Edits to a nanobody against a stress-response A/B barrel protein

The target is a stress-response A/B barrel domain-containing protein from Pseudomonadota.

Target sequence: MIQHLCLINFKSELDATTQQKVIDAYNKLPELIPGIKSFKCGMDLQLLEGNYHFGIVAEFENEEAFKAYSVHPAQAEVIFPVVGDLMAGYATAQFAL

Starting nanobody sequence: EVQLLESGGGEVQPGGSLRLSCAASGFTGGVEYESWYRQAPGKQREWVSVINWAGGTYYAESVKGRFTISRDNAKNTLYLQMSSLRAEDTAVYYCTSIGIPDRDRRRHFNYWGQGTLVTVKP

Backbone model:
């Protein structure tokens, strides 16, 4: 099992409508991409100072499944149209359990 | 310091062609994603095309079959070959790159060029 974390910062504060569009776009990925064992995402709650703005936690069967996810057409066709203009940057980690 | 420098914009007749270029510098190692966006007068900026680190290319439906994104790794330059241009393609075109800058080496950042104007005459 491969755990994947992705933390995203946005260029500016997102209004509630835009926040929901981002969440909805990412939640389409488990429907479109085979090999995702679990997928969760959401806006940061600002419980600590300096947090990233948005988080993704996903689980994959193996490294091959993660790599296929990372280059899947849905990343470009579903995520970029909604998120690409909003995003300032991101950080990720993958680890085994 | 990361810099993206766009060129190749201009005026063109309907049905014509243009090639946009975006020269990049200041990234450490690989760039994960490179893309083009455009903004027509009075409209929201929209995604046009992206090329990923594995060489996969993808296009917005409105430009499929007419535009081709490509990358010259030796020149560190992104291209958008635009063909069969229409009045609706008139916009400022922006290149973007998501990659790891020389200073940080750990995090990906999304960088934008200043834009180049493409005008397709009525």
């Amino acid at each position: 099992m491969i755990q994947h974390l992705c933390l995203i910062n946005f260029k500016s504060e997102l209004d509630a409508t835009t926040q929901q569009k981002v969440i909805d776009a990412y939640n389409k990925l488990p429907e479109l991409i085979p090999g995702i064992k679990s997928f969760k995402c959401g806006m940061d709650l600002q419980l600590l100072e300096g947090n990233y703005h948005f988080g993704i936690v996903a689980e994959f069967e193996n490294e091959e499944a993660f790599k296929a996810y990372s280059v899947h057409p849905a990343q470009a066709e579903v995520i970029f149209p909604v998120v690409g203009d909003l995003m300032a940057g991101y950080a990720t980690a993958q680890f085994a359990l | 310091e990361v810099q993206l420098l766009e060129s190749g914009g201009g005026e063109v007749q309907p049905g014509g062609s243009l090639r946009l270029s975006c020269a990049a510098s200041g990234f450490t190692g690989g760039v994960e994603y490179e893309s083009w966006y455009r903004q027509a007068p009075g409209k929201q900026r929209e995604w046009v095309s992206v090329i990923n680190w594995a060489g996969g290319t993808y296009y917005a439906e409105s430009v499929k079959g007419r535009f081709t994104i490509s990358r010259d790794n030796a020149k560190n330059t992104l291209y958008l070959q635009m063909s069969s241009l229409r009045a609706e393609d008139t916009a400022v075109y922006y290149c973007t790159s998501i990659g790891i800058p020389d200073r940080d080496r750990r995090r990906h950042f999304n960088y934008w060029g200043q834009g180049t104007l493409v005008t397709v005459k009525p």

All structures and effects on binding described here are computed, and none has been measured.

The first mutant, I98L/H108K/N110L (numbered sequentially along the chain), alters CDR3 of the starting design, which serves as the initial baseline. Binder I98 packs against target F80, M87 and Y90, while H108 rests on target Y90 and pairs with its backbone. Binder N110 hydrogen-bonds to the target backbone at G84, M87 and A88. The mutant comes out behind in the prediction. It cannot be placed reliably on the target, and no single edit can be blamed.

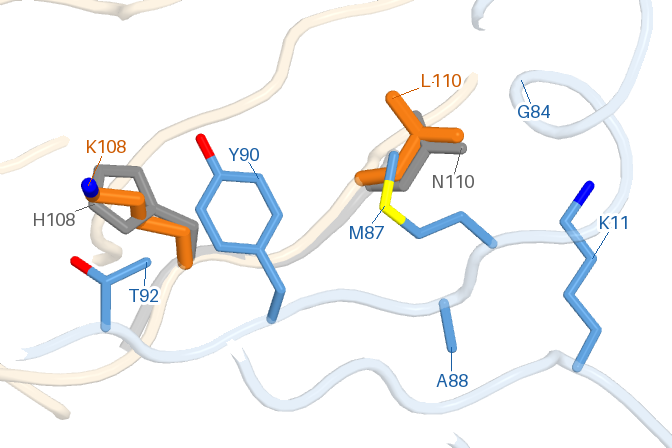
N110L and H108K near target G84, M87, A88 and Y90, with old side chains in gray, new ones in orange and target residues in blue. Each close-up shows one of several predicted models, with close polar atoms joined by dashes; only those that persist from model to model count as bonds in the text.

S35D/R107G/F109Y changes binder residues that only graze the target: S35 at F80, R107 at Y52, Y90 and A91, and F109 at A88 and G89. Predicted affinity stays about level, and the baseline is kept. Binder D35 now packs against target F80, and binder Y33 loses its hydrogen bond to the backbone of target S70. That bond may be dispensable, or gains and losses may cancel.

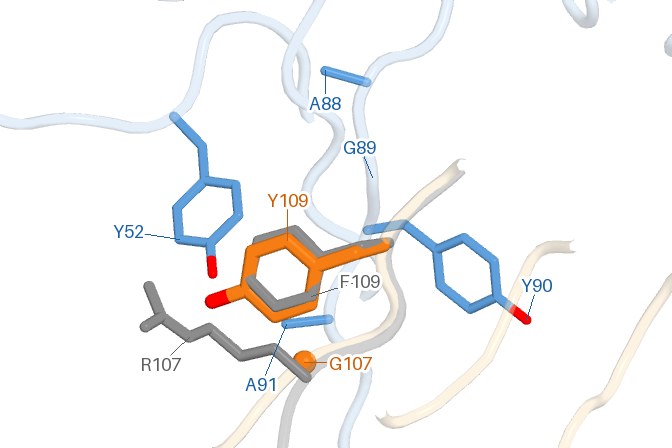
R107G and F109Y beside target Y52, A88, G89, Y90 and A91.

N110L alone replaces the asparagine that bonds to the target backbone at G84, M87 and A88. The modelled interaction gets weaker. Leucine keeps the backbone pairing with A88 and packs against M87, but the bonds to G84 and M87 disappear, as does one from binder Y37 to the backbone of target D85. This exposed stretch of backbone probably needs a polar partner, which leucine cannot supply.

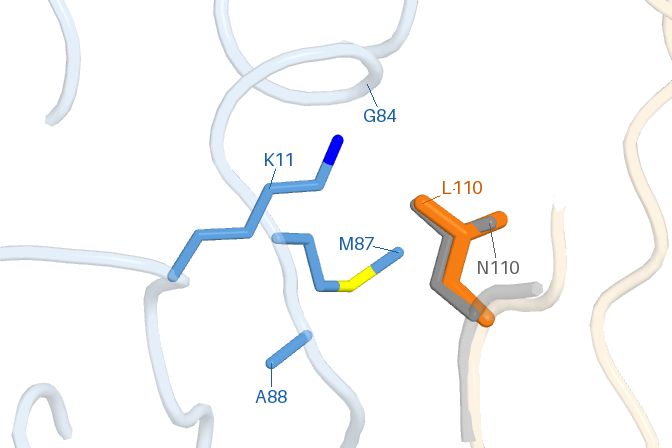
N110L with target K11, G84, M87 and A88.

In CDR1, Y33N replaces a tyrosine that lies against target F80 and bonds to the backbone of S70. The edit is expected to hurt. Asparagine still contacts F80, but the S70 bond and the bond from binder Y37 to target D85 are lost, while binder R45 and N110 gain packing on target D85 and M87, respectively. Since the S70 bond was lost earlier without net cost, the missing aromatic ring is the likelier cause.

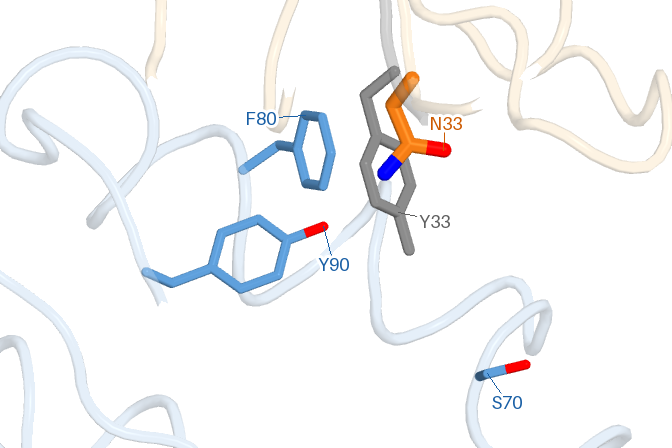
Y33N with target S70, F80 and Y90.

Y58W/R107Y/N110E alters binder Y58 in CDR2, which bonds to the backbone of target V71 and packs against P73, A76 and E77, together with the lightly engaged R107 and the backbone-binding N110. Predicted affinity falls sharply. No dependable binding arrangement emerges. Glutamate would be a poor partner for backbone carbonyls, but its effect cannot be separated from those of the other edits.

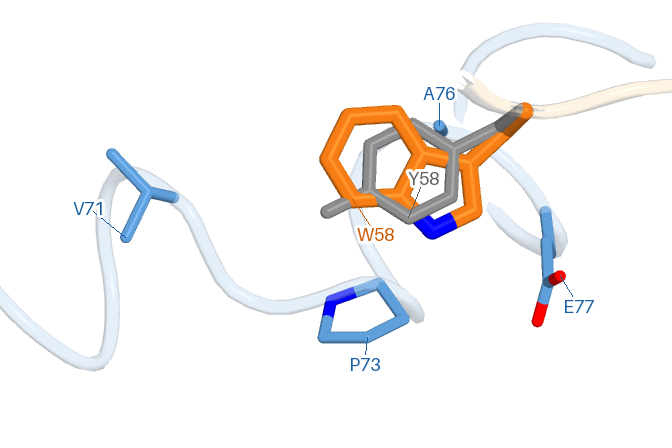
Y58W, laid onto the baseline's pose, with target V71, P73, A76 and E77.

Y58I puts a branched aliphatic side chain in place of the ring that covers target P73, A76 and E77. This mutant comes out far behind in the prediction. Its position on the target is uncertain, so new contacts cannot be assigned, but isoleucine plausibly lacks the reach and flat face to cover this helical patch.

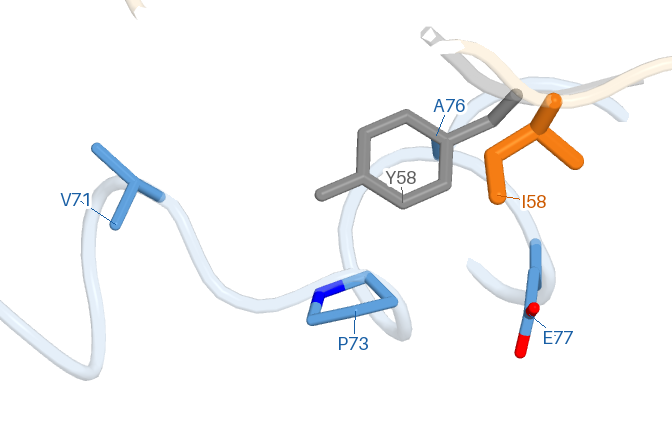
Y58I beside target V71, P73, A76 and E77.

Y33P again replaces the binder tyrosine that meets target S70 and F80. The modelled interaction gets much weaker, and no reliable complex is obtained. Proline removes the aromatic ring and also restricts the backbone, which may distort CDR1 and explain why it fares worse than asparagine.

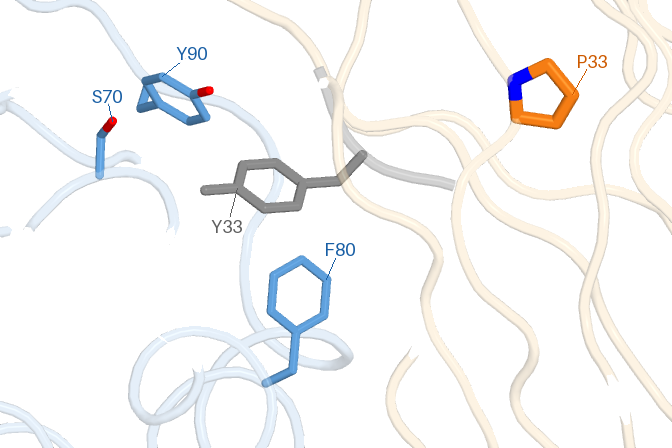
Y33P, superimposed on the baseline's pose, with target S70, F80 and Y90.

S35K lengthens a small binder residue that just brushes target F80. Predicted affinity falls. The model does not settle on a placement, but a long, positively charged side chain may be hard to accommodate beside this hydrophobic residue. The shorter aspartate was tolerated, although in the company of other edits.

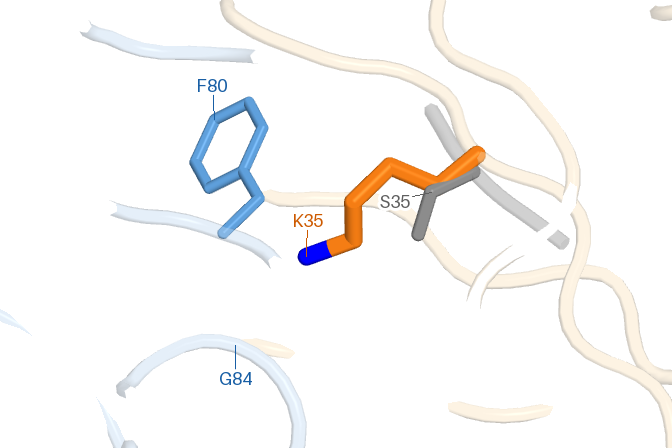
S35K near target F80 and G84.

H108K alone changes the binder residue that rests on target Y90 and pairs with its backbone. The mutant comes out ahead in the prediction and becomes the baseline. Lysine preserves those contacts, and binder E32 gains a hydrogen bond to Y90. The flexible side chain may let neighboring residues settle better around this tyrosine, a benefit not apparent when the edit came with I98L/N110L.

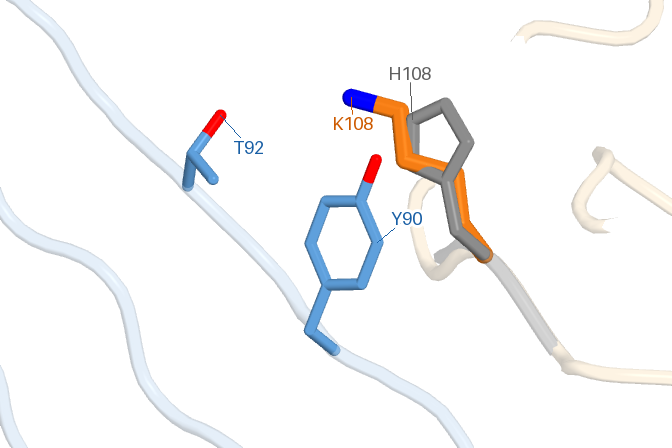
H108K with target Y90 and T92.

On the baseline carrying K108, Y33S/W53V/I98L edits all three CDRs. In the starting complex, binder Y33 meets target S70 and F80, W53 leans on target V71, and I98 contacts target F80, M87 and Y90. The combination is expected to hurt badly. It yields no trustworthy placement. Loss of aromatic surface and altered packing around F80 are plausible causes, though no edit is isolated.

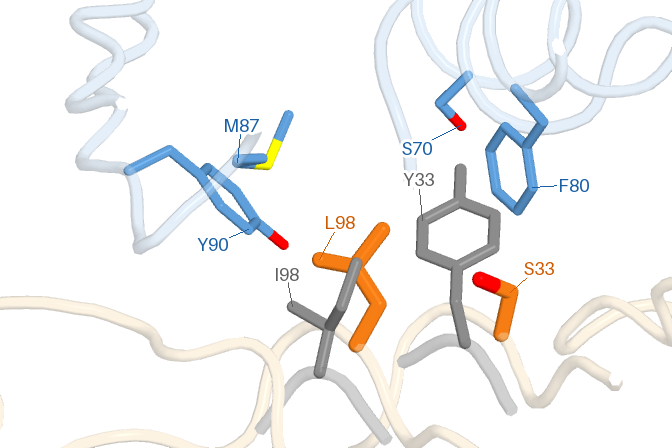
I98L and Y33S with target S70, F80, M87 and Y90.

A54S adds a hydroxyl to a CDR2 residue in marginal contact with target V71. The modelled interaction gets weaker. Serine remains just as peripheral, and binder Y58 regains a bond to the V71 backbone that the current baseline lacks, so the contacts do not explain the result.

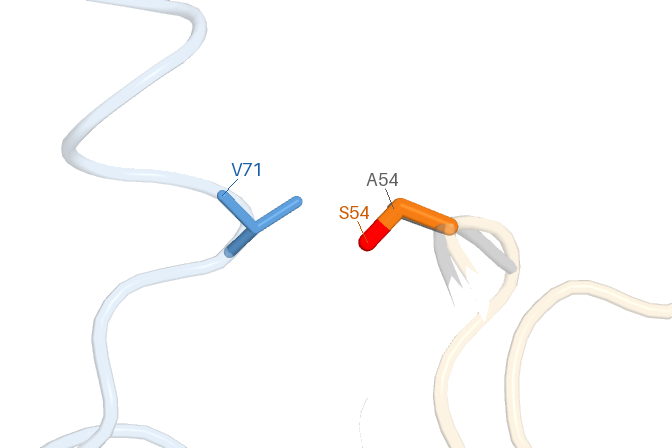
A54S next to target V71.

Y58W alone enlarges the binder ring that, in this baseline, sits on target P73 and A76. Predicted affinity falls. Tryptophan keeps these contacts and reaches target E77, but binder W47 loses its packing against A76. The larger ring may crowd its framework neighbor, which, taken with Y58I, suggests that both size and shape matter here.

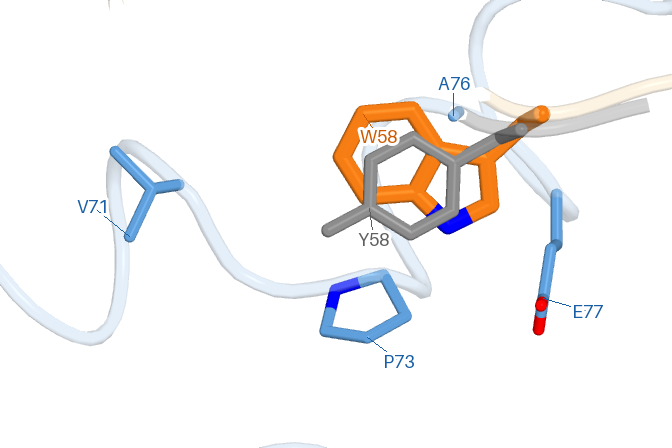
Y58W with target V71, P73, A76 and E77.

R107K exchanges one positive side chain for another where the binder skims target Y52, Y90 and A91. The prediction is essentially unchanged, and the edit is not retained. Lysine makes the same faint contacts, suggesting that neither residue contributes much.

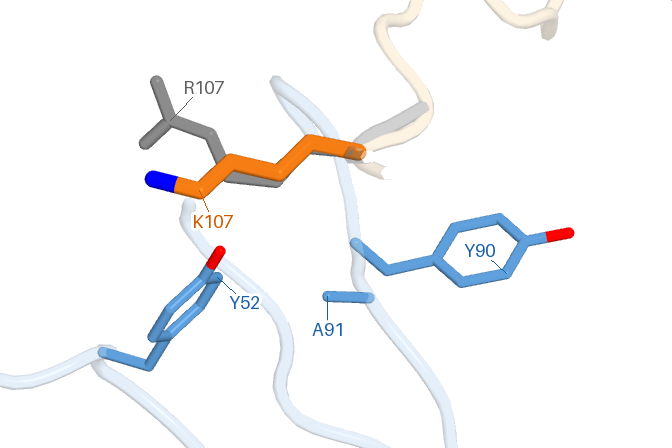
R107K near target Y52, Y90 and A91.

F109Q substitutes a polar amide for a binder ring that lies at the edge of target A88 and G89. Predicted affinity holds about steady, and the baseline stands. Glutamine is equally loosely engaged, so the ring appears unnecessary for the interface.

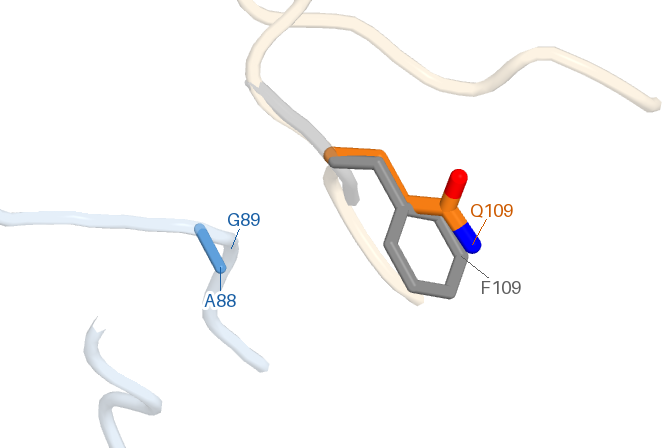
F109Q beside target A88 and G89.

F109R places a positive charge at the same binder position, in light contact with target A88 and G89. The modelled interaction is about as strong as before, and F109 stays. Arginine also makes little contact, consistent with a side chain that points mostly away from the target.

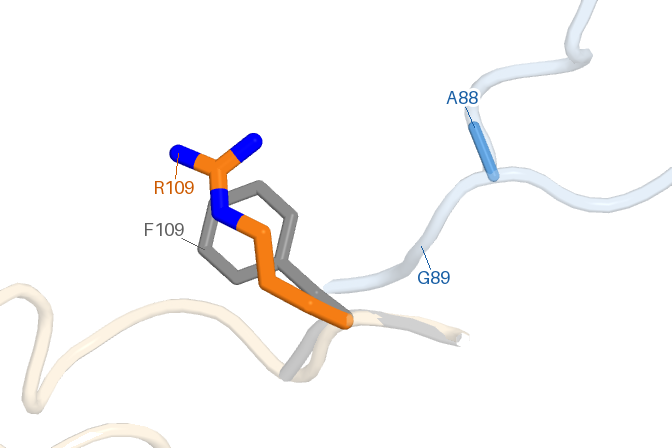
F109R beside target A88 and G89.

G30S changes a CDR1 glycine that has no persistent contact with the target. The edit is expected to help and joins H108K in the baseline. Serine makes no lasting contact either, so the interface offers no direct explanation. Reduced loop flexibility is one possibility.

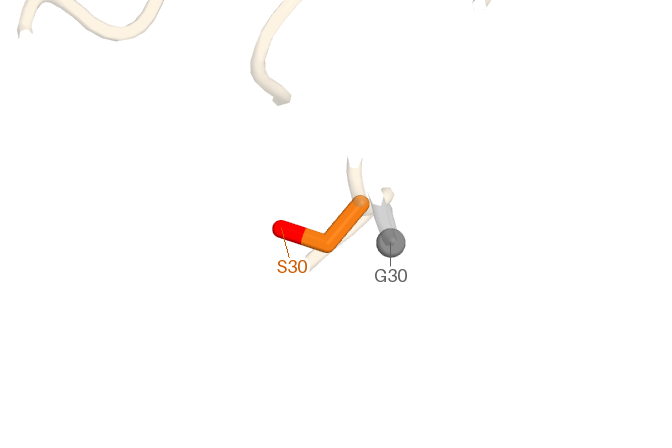
G30S, with no target residue close enough to be drawn.

E32D/Y58F/R107Y shortens the binder acid that bonds to target Y90, removes the hydroxyl from the ring now on target P73, A76 and E77, and replaces the arginine that skims target Y52, Y90 and A91. Predicted affinity rises, and all three edits are kept. Binder D32 retains the Y90 bond, and F58 still covers P73 and A76. Target E77 now packs against binder W47 and forms a salt bridge with binder K64. Binder Y107 packs against target Y52, G89 and Y90 and hydrogen-bonds to N9 and the G89 backbone. Fuller coverage of the target's strands and the new salt bridge could both contribute, but the gain cannot be assigned to one edit.

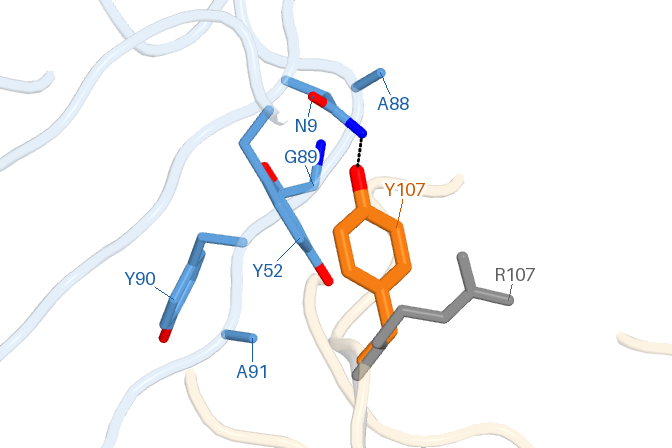
R107Y among target N9, Y52, G89 and Y90.

The best design overall carries G30S/E32D/Y58F/R107Y/H108K. It comes out far ahead of the starting design in the prediction, and its interface is modelled with moderate confidence.

Final sequence: EVQLLESGGGEVQPGGSLRLSCAASGFTGSVDYESWYRQAPGKQREWVSVINWAGGTFYAESVKGRFTISRDNAKNTLYLQMSSLRAEDTAVYYCTSIGIPDRDRRYKFNYWGQGTLVTVKP

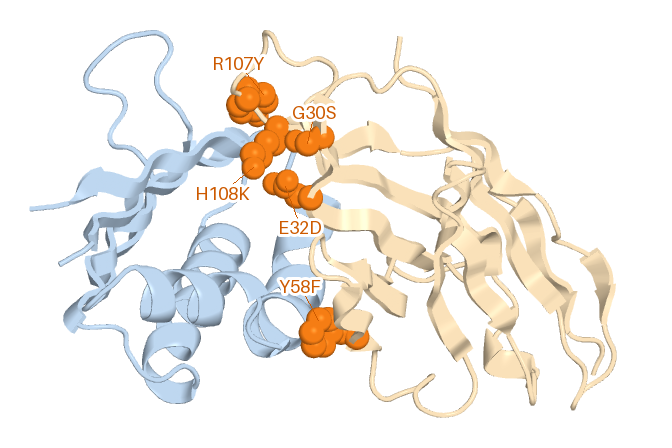
The final complex, with the target in pale blue, the binder in pale orange and side chains that differ from the start as orange spheres.

The predictions favor a binder that covers the target's helical surface from S70 to P81 with aromatic and aliphatic side chains. Binder Y33, W47, V50 and I98 surround target F80, W53 covers target S70 and V71, and a tyrosine or phenylalanine at binder position 58 lies on target P73 and A76. The framework adds Y37 and W112 around target D85, with salt bridges from R45 to target D85 and from K64 to target E77, although these positions were not varied.

Along the target's A88 to Y90 strand, the predictions favor backbone pairing by CDR3, with lysine at binder position 108 and asparagine at 110 to satisfy the adjoining target backbone. They also favor binder S30 and, as a set, D32, F58 and Y107, while position 109 tolerates varied side chains. They disfavor replacing the ring at 33 with asparagine or proline, lysine at 35, serine at 54, isoleucine or tryptophan at 58, and trading the hydrogen bonds of N110 for hydrophobic contact.